# An antibody Fv against a Flavobacterium outer membrane β-barrel protein

Target, a Flavobacterium outer membrane protein with a β-barrel domain: MKKIILTALAVCAFGFTNAQSHQKGDMQVNIMGGLLMGSATSQGDAAGSPKEKFSATGAQFGANFQYGLAESFSAGIGLEVGTAILSPKDNTYNSTSTDISTFKFNVSGRYYFLNKEKFNIYAGPSIGYTSGKDTSSAVLGSISSTTKYSGLNFGVNAGCNYFFNDHVGIIVNLGYEGNGLKSTTSEAGYPDETGKSAVSGVKVMGGLALKF

Starting Fv, numbered sequentially along its heavy (H:) and light (L:) chains, with target residues left unprefixed below: VH: EVKLHQSGAELVNPGASVKISCKAPGYNIRFDYIEWVKQRPGHGLEWIGEIRPSSGNTNYNEKFKDKATFTADTSSNTAYMQLSSLTSDDSAVYYCAKEGFVYWGQGTTVTVSS VL: DIELTQSPSSMYASLGERVTITCKASQDIDDELNWFQQKPGKSPKTLIYHADELLDGVPSRFSGSGSGQDYSLIISSLEFEDMGIYYCLQLDKYPRTFGGGTKLELK

Computed backbone of the complex, before any changes:
């Protein structure tokens, strides 16, 4: 009787100590794809430039590395590539979208509210940098210009991991992302034109979680 | 100061068409919306519509969608408005404007003979 | 369509007087409102953009204020060259629309 109780207590204590899908020192690589849906605004720097308003949709693919700094906390870095399509909100005649190819860096923190043997739920902020280039087709055909974007991004994220074993699982991340961008349009024979763009929306990402 | 230059006054017959040009010497107009406005004596101002020459995007006031056609020539950095099937009601001063209506052209008077 | 109602439609004022012209929009236009002056036989001249931003080269006696649906143009001390018709214009929504104008005449 005493030996069974002591064994049960040891198993409970040991199980409790190891019954978490996230632990200090864990290294996790996430490979994710997903969508951004939201809105954008754009405004030239010249006096009187009107604010233009868009709906924004995007697709992105990226990788994120998380390091467990504590039992309930990790920090990480991420890279994403993707597209953003800005469609005029007041659709009238012959409107075309603006297509932007994006590259993003971020740093993030995750706080694990629930941390069970096979799954966890986290939330946390991210901050980073967005770089972009206009890839839209020119309707008039003869224009040779380049528009580039750069600026800070910020995010608030929540998500979960579910692990099939100690190493492989799935991840889903839901977030709200904001991008504050400067734009520069260059064309030979003309001065550069500058402006500001804000792109924000709900971001849903999912994919593989690989833990080491 | 940015100044928009419009083509000169037009005297035309009923049923004809007219094409008005708008450019800003020394400035690139391709990436901004070029606005078109009608003013008749005593009638105030009416927005006809707009074009962004770089994309060809247009927005027309419903009142003018069958009257006005916007085009642009990117090689000459010029926007155009064509008015068709002219009647006496089309006799007016027509303005182009840019940069959120901050800069205005000198106006083009169109007179449709009676 | 957004209706812009200017008040008054016309007015007389003396040199040095403070003049206020109002523009009421039928909906919130998010400060996307311009004020411009037009003198007889001349093209429009923009005074104020984005509700309260004074265009470079416009005399400092002109100012704009307001938000949402209610906007004002103020001339702090009227001068002889300020005679003309004043218009508001919204560019938040399509179609773009103009106020009916306020004719300002010197007394």
């Amino acid at each position: 009787m005493k030996k069974i109780i002591l064994t049960a207590l040891a198993v409970c204590a040991f199980g409790f100590t190891n019954a978490q899908s996230h632990q200090k020192g864990d290294m996790q690589v996430n490979i994710m794809g997903g969508l951004l849906m939201g809105s954008a605004t754009s405004q030239g720097d010249a006096a009187g430039s009107p604010k233009e308003k868009f709906s924004a949709t995007g697709a992105q693919f990226g990788a994120n590395f998380q390091y467990g700094l504590a039992e309930s906390f990790s920090a990480g870095i991420g890279l994403e590539v993707g597209t953003a399509i800005l469609s005029p909100k007041d659709n009238t005649y012959n409107s075309t979208s603006t297509d932007i190819s994006t590259f993003k860096f971020n740093v993030s923190g995750r706080y694990y509210f629930l941390n069970k043997e096979k799954f966890n739920i986290y939330a946390g902020p991210s901050i980073g940098y967005t770089s972009g280039k206009d890839t839209s087709s020119a309707v008039l055909g003869s224009i040779s210009s380049t528009t580039k974007y750069s600026g800070l991004n910020f995010g608030v994220n929540a998500g979960c991991n579910y692990f099939f074993n100690d190493h492989v699982g799935i991840i889903v991340n839901l977030g709200y992302e904001g991008n504050g961008l400067k734009s520069t349009t260059s064309e030979a024979g003309y001065p550069d034109e500058t402006g500001k763009s804000a792109v924000s929306g709900v971001k849903v990402m999912g994919g593989l979680a690989l833990k080491f | 100061e940015v100044k928009l230059h419009q083509s000169g006054a037009e005297l035309v017959n009923p049923g004809a068409s007219v094409k008005i040009s708008c450019k800003a010497p020394g400035y690139n107009i391709r990436f901004d919306y070029i606005e078109w406005v009608k003013q008749r004596p005593g009638h105030g101002l009416e927005w006809i519509g707009e074009i962004r020459p770089s994309s060809g995007n247009t927005n027309y006031n419903e009142k003018f969608k069958d009257k006005a056609t916007f085009t642009a020539d990117t090689s000459s950095n010029t926007a155009y408005m064509q008015l068709s099937s002219l009647t006496s009601d089309d006799s007016a001063v027509y303005y182009c404007a840019k940069e959120g209506f901050v800069y205005w052209g000198q106006g083009t008077t169109v007179t449709v003979s009676s | 369509d957004i209706e812009l109602t200017q008040s008054p439609s016309s007015m007389y004022a003396s040199l040095g007087e403070r003049v206020t012209i109002t523009c009421k929009a039928s909906q919130d236009i998010d400060d996307e409102l311009n004020w411009f002056q037009q003198k007889p036989g001349k093209s429009p001249k923009t005074l104020i953009y984005h509700a309260d931003e004074l265009l470079d080269g416009v005399p400092s006696r002109f100012s704009g204020s307001g938000s949402g649906q209610d906007y004002s143009l103020i001339i702090s001390s009227l001068e002889f060259e300020d005679m003309g018709i004043y218009y508001c214009l919204q560019l938040d929504k399509y179609p773009r629309t103009f106020g009916g104008g306020t004719k300002l005449e010197l007394k």

All structures and outcomes here were computed, and no affinity was measured.

## CDR-H2 and the target's loops and strands

The first candidate carried H:S54R/L:L55H/L:L91Q. H:S54 had grazed A138, V139, L140 and I143, L:L55 had brushed A47, and L:L91 had rested on P50. Predicted binding improved, and this candidate became the parent. H:R54 hydrogen-bonded to strand residue S145, while L:Q91 kept the P50 contact and bonded to the G48 backbone. L:H55 made no lasting contact. The longer reach of arginine and the amide of glutamine plausibly helped, though their contributions could not be separated.

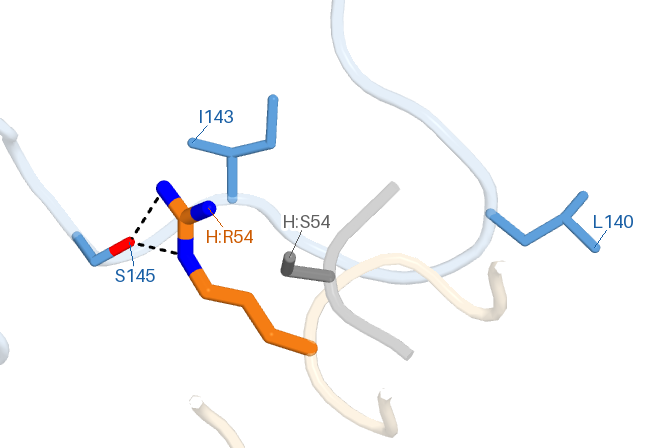
H:S54R near L140, I143 and S145, with the old side chain gray, the new one orange and target residues blue. Only one of the repeated predictions is pictured each time, with dashes for its possible hydrogen bonds; a bond that most other predictions lack is treated as absent in the text.

H:S55N replaced a serine that had no stable partner on the target. Predicted binding was essentially unchanged, so the parent stayed. The asparagine only skimmed T96, V139 and L140, apparently too lightly to matter.

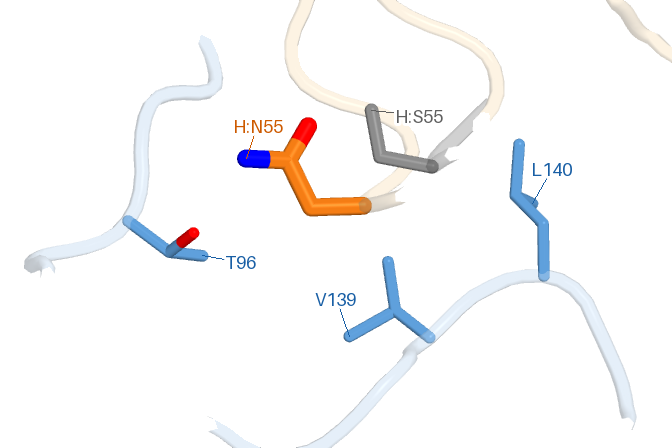
H:S55N beside T96, V139 and L140.

The same mutation returned in H:F31G/H:S55N/H:N57D/L:D30G. H:F31 had lain against S145, T185, E187 and E193, H:N57 had bonded to the N94 backbone, and L:D30 had formed salt bridges with K51 and K53. Predicted binding was stronger, and all four mutations were carried forward. H:D57 settled against S95 and T96, hydrogen-bonding to the latter's side chain and backbone. The glycines gave up nearly all the old contacts, but H:R54 now paired with both E187 and E193. Removing the phenyl ring may have opened this acidic patch to the arginine, although no single mutation could be credited.

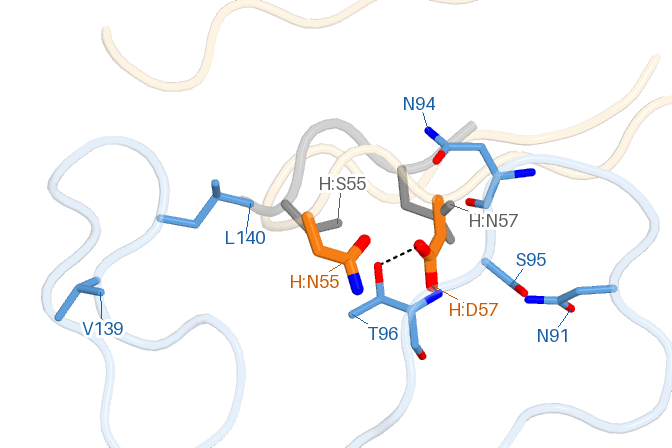
H:N57D and H:S55N with N91, N94, S95, T96, V139 and L140.

Next came H:G56Y/H:N59D/L:Y49M/L:Y94G. The backbone of H:G56 had bonded to N94, and H:N59 had lightly touched N91, T92 and Y93. L:Y49 had covered A47 and G48, and L:Y94 had leaned on D90. Predicted binding stayed about level, and the parent was retained. H:Y56 preserved the backbone bond and reached L140, while H:D59 met T92. The light chain lost some packing, along with the bond from L:Q91 to G48, so gains and losses may have cancelled.

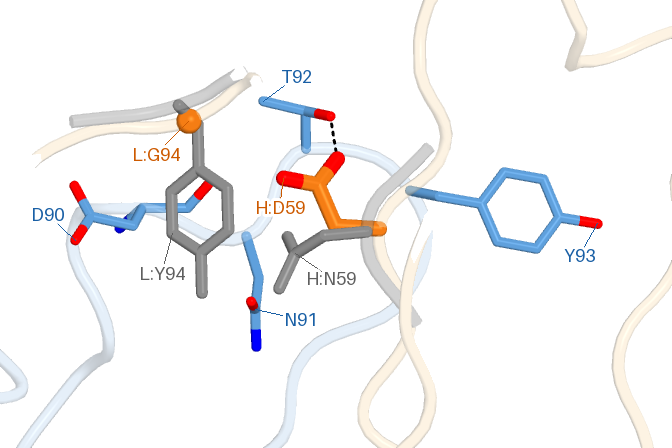
H:N59D and L:Y94G near D90, N91, T92 and Y93.

H:Y33M/H:R54Y/H:D57A/H:T58M altered the arginine paired with E187 and E193 and the aspartate bonded to T96. H:Y33 had only grazed E52, and H:T58 had skimmed Y93 and N94. The result was weaker predicted binding, and the candidate was set aside. H:Y54 lay against A138 and formed a backbone bond with V139, H:M58 formed one with Y93, and H:M33 had no steady contact. These new bonds probably could not make up for the lost salt bridges and T96 bonds, which neither tyrosine nor alanine supplied.

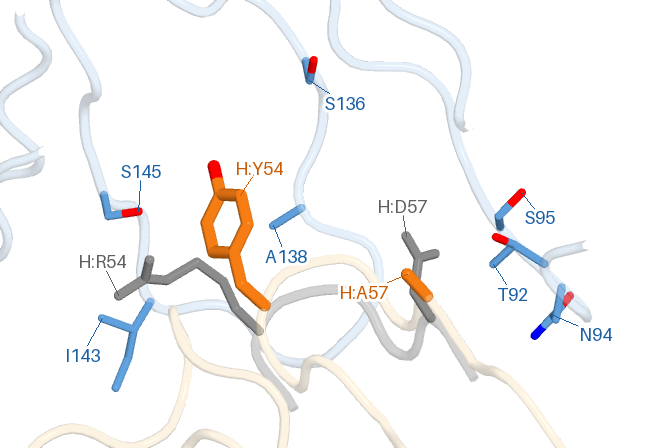
H:R54Y and H:D57A among T92, N94, S95, S136, A138, I143 and S145.

## CDR-H1, the light chain and the loop around P50

H:R30K/H:D57N/L:Q91Y changed an arginine that paired with E187 and lay against Y190, along with the partners of T96 and G48. Predicted binding was sharply reduced. H:K30 moved to T185 and bonded to E193 through its backbone, H:N57 barely reached its loop, and L:Y91 kept only the P50 contact. Lysine preserved the charge but not the salt bridge, perhaps because it lacks arginine's broad guanidinium group. With three sites disturbed, the cause remained uncertain.

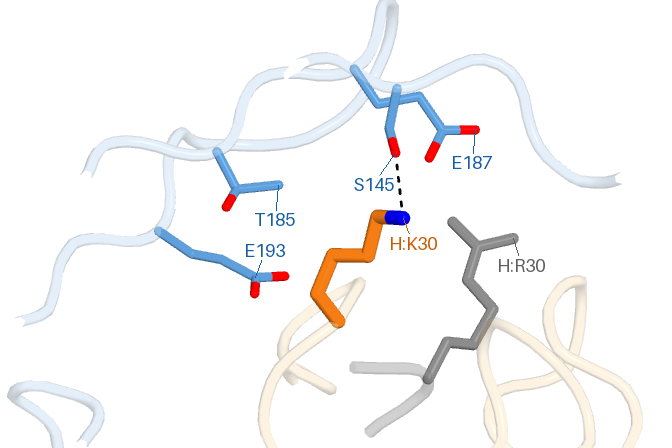
H:R30K near S145, T185, E187 and E193, with the parent superimposed on the new pose.

L:E32W replaced a glutamate that hydrogen-bonded to the K51 backbone. This mutation alone weakened predicted binding. The tryptophan lay against Q43, P50 and K51, but the backbone bond disappeared and L:Q91 lost its hold on G48 and P50. The bulky ring seemed to disrupt a polar fit that extra packing could not replace.

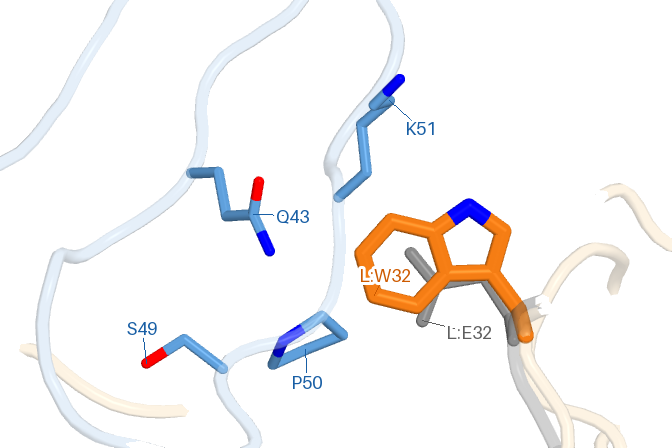
L:E32W against Q43, S49, P50 and K51.

In H:R54Y/H:E99R/L:Y94E, the mutations fell on the partner of E187 and E193, a glutamate resting on P50 near the like-charged E52, and the tyrosine beside D90. Predicted binding was much weaker. H:R99 did form a salt bridge with E52, but H:R52 lost its own, so the target merely exchanged partners. H:Y54 touched V139 and S145 without any charge pairing, and L:E94 turned to N91. Relieving one apparent repulsion probably counted for little beside the lost salt bridges.

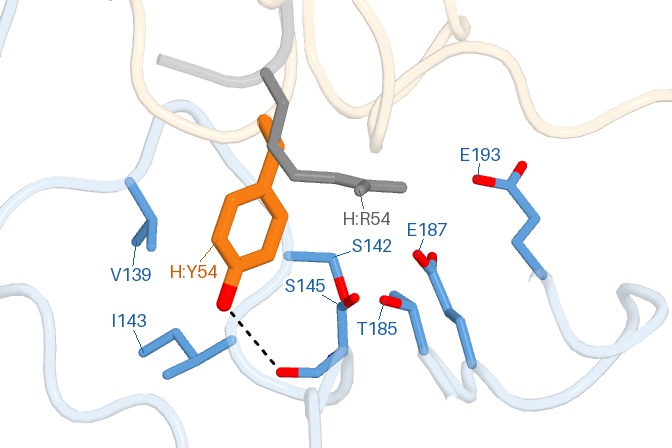
H:R54Y with V139, S142, I143, S145, T185, E187 and E193.

H:N28D/H:D57N/L:E32L changed the partners of T96 and K51, plus an asparagine that bonded to E187 and touched Y190. Predicted binding fell steeply. H:N57 kept both T96 bonds this time, which pointed toward the other mutations. H:D28 placed a negative charge near E187 and E193, while L:L32 barely reached K51 and L:Q91 again lost its G48 bond. Repulsion and missing hydrogen bonds were the likely costs.

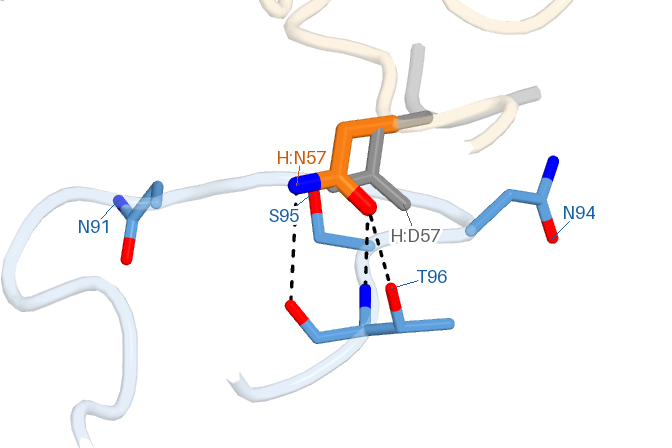
H:D57N beside N91, N94, S95 and T96.

L:E53K reversed the charge of a CDR-L2 residue with no persistent target contact. Predicted binding improved, making this candidate the parent. The lysine made no steady contact either. Elsewhere, L:E32 gained packing on P50 and H:V102 lost it on G48. These shifts did not explain the gain, though a longer-range electrostatic effect was possible.

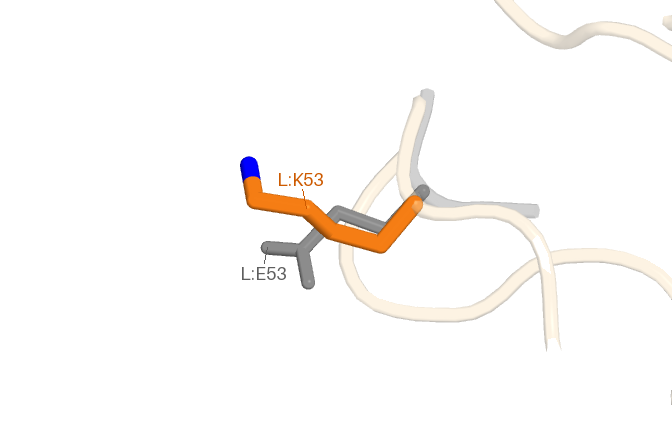
L:E53K, with no target residue close enough to be drawn.

## The loop around Y93 and the acidic strands

H:N59R/L:E32I/L:Y94N involved three loop contacts. H:N59 had touched N91 and bonded to the T92 backbone, L:E32 had held P50 and K51, and L:Y94 had leaned on D90. A large reduction in predicted binding followed, and the parent stood. D90 gained a salt bridge from H:R59 and a hydrogen bond from L:N94, but L:I32 lost contact, and the light chain's bonds to G48 and the K53 backbone vanished. As with tryptophan and leucine, a hydrophobic residue at L:32 appeared to loosen the surrounding network.

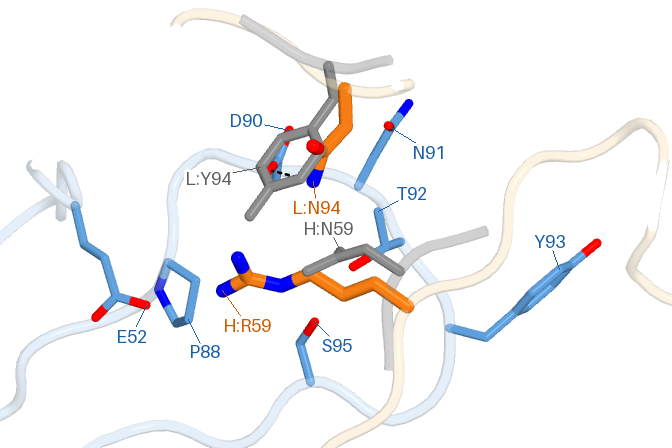
H:N59R and L:Y94N among E52, P88, D90, N91, T92, Y93 and S95.

H:R54N changed only the arginine that lay on S145 and bridged E187 and E193. Predicted binding was reduced. The short, neutral asparagine made no lasting contact, and H:N28, H:R30 and H:N55 lost interactions with E187, Y190 and T96, respectively. This isolated the value of H:R54, whose length and charge probably steadied its neighbours too.

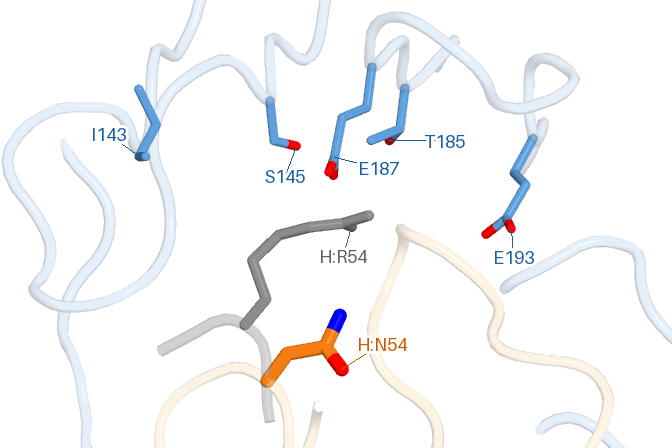
H:R54N near I143, S145, T185, E187 and E193.

H:P53R/H:D57G/L:Q91V replaced a proline without steady target contact, together with the residues bonded to T96 and G48. Predicted binding was far weaker. The Fv shifted, H:G57 only brushed Y93 and N94, and neither H:R53 nor L:V91 engaged the target. Losing both polar attachments, and perhaps the proline's restraint on CDR-H2, could account for the movement.

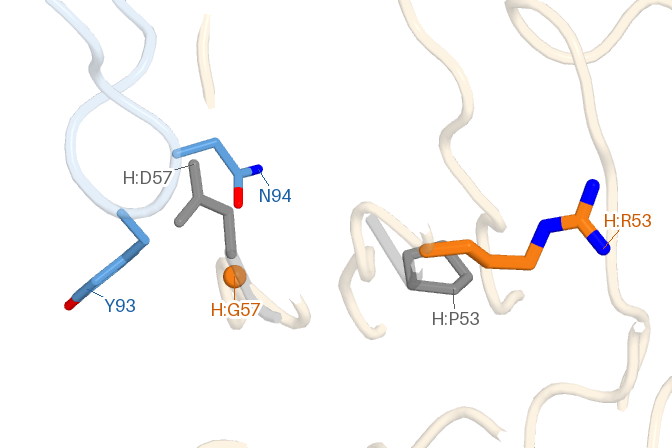
H:D57G and H:P53R with Y93 and N94, the parent superimposed on the new pose.

H:Y27K/H:P53V/H:G100F changed the same proline, a tyrosine grazing Y190, and a glycine just touching G48 and P50. Here too, predicted binding was greatly reduced. H:K27 bonded to the G189 backbone, H:V53 made no steady contact, and H:F100 pressed against G48, S49, P50 and Y93. The pose moved, and H:N28 lost E187, Y190 and E193. The added ring may have wedged the Fv aside, although both shifted candidates also lacked H:P53.

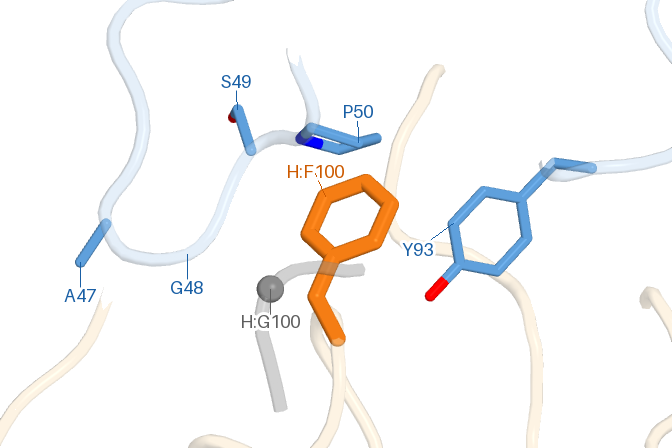
H:G100F against A47, G48, S49, P50 and Y93.

## What the target wants from a binder

The best design was the parent established by L:E53K. It carried H:F31G/H:S54R/H:S55N/H:N57D and L:D30G/L:E53K/L:L55H/L:L91Q, with a confidently modelled interface and much stronger predicted binding than the starting Fv.

Final sequences: VH: EVKLHQSGAELVNPGASVKISCKAPGYNIRGDYIEWVKQRPGHGLEWIGEIRPRNGDTNYNEKFKDKATFTADTSSNTAYMQLSSLTSDDSAVYYCAKEGFVYWGQGTTVTVSS VL: DIELTQSPSSMYASLGERVTITCKASQDIGDELNWFQQKPGKSPKTLIYHADKLHDGVPSRFSGSGSGQDYSLIISSLEFEDMGIYYCLQQDKYPRTFGGGTKLELK

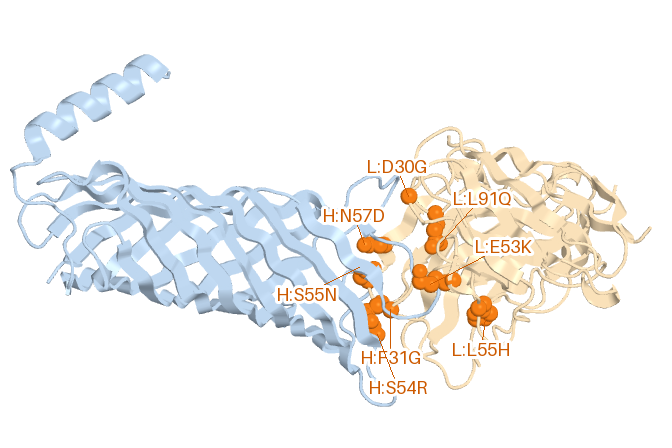
The final complex, with the target pale blue, the binder pale orange and side chains that differ from the start shown as orange spheres.

At E187 and E193, the predictions favored long, positive side chains and neutral hydrogen-bond donors: H:R54 most clearly, supported by H:R30 and H:N28. Along D90 to T96, they favored the short polar residues H:N55, H:D57 and H:N59, with H:Y60 against Y93. The stretch from A47 to K53 suited backbone hydrogen bonds from L:E32, L:H50 and L:Q91, and salt bridges from H:R52 and L:D92. Lysine was preferred to glutamate at L:53, for reasons that remained unclear.

The predictions argued against neutral replacements for H:R54 and hydrophobic residues at L:32. Less certainly, because these changes came in combinations, they disfavored an acid at H:28, bulk at H:100, and removal of H:P53 or the polar side chains at H:57 and L:91.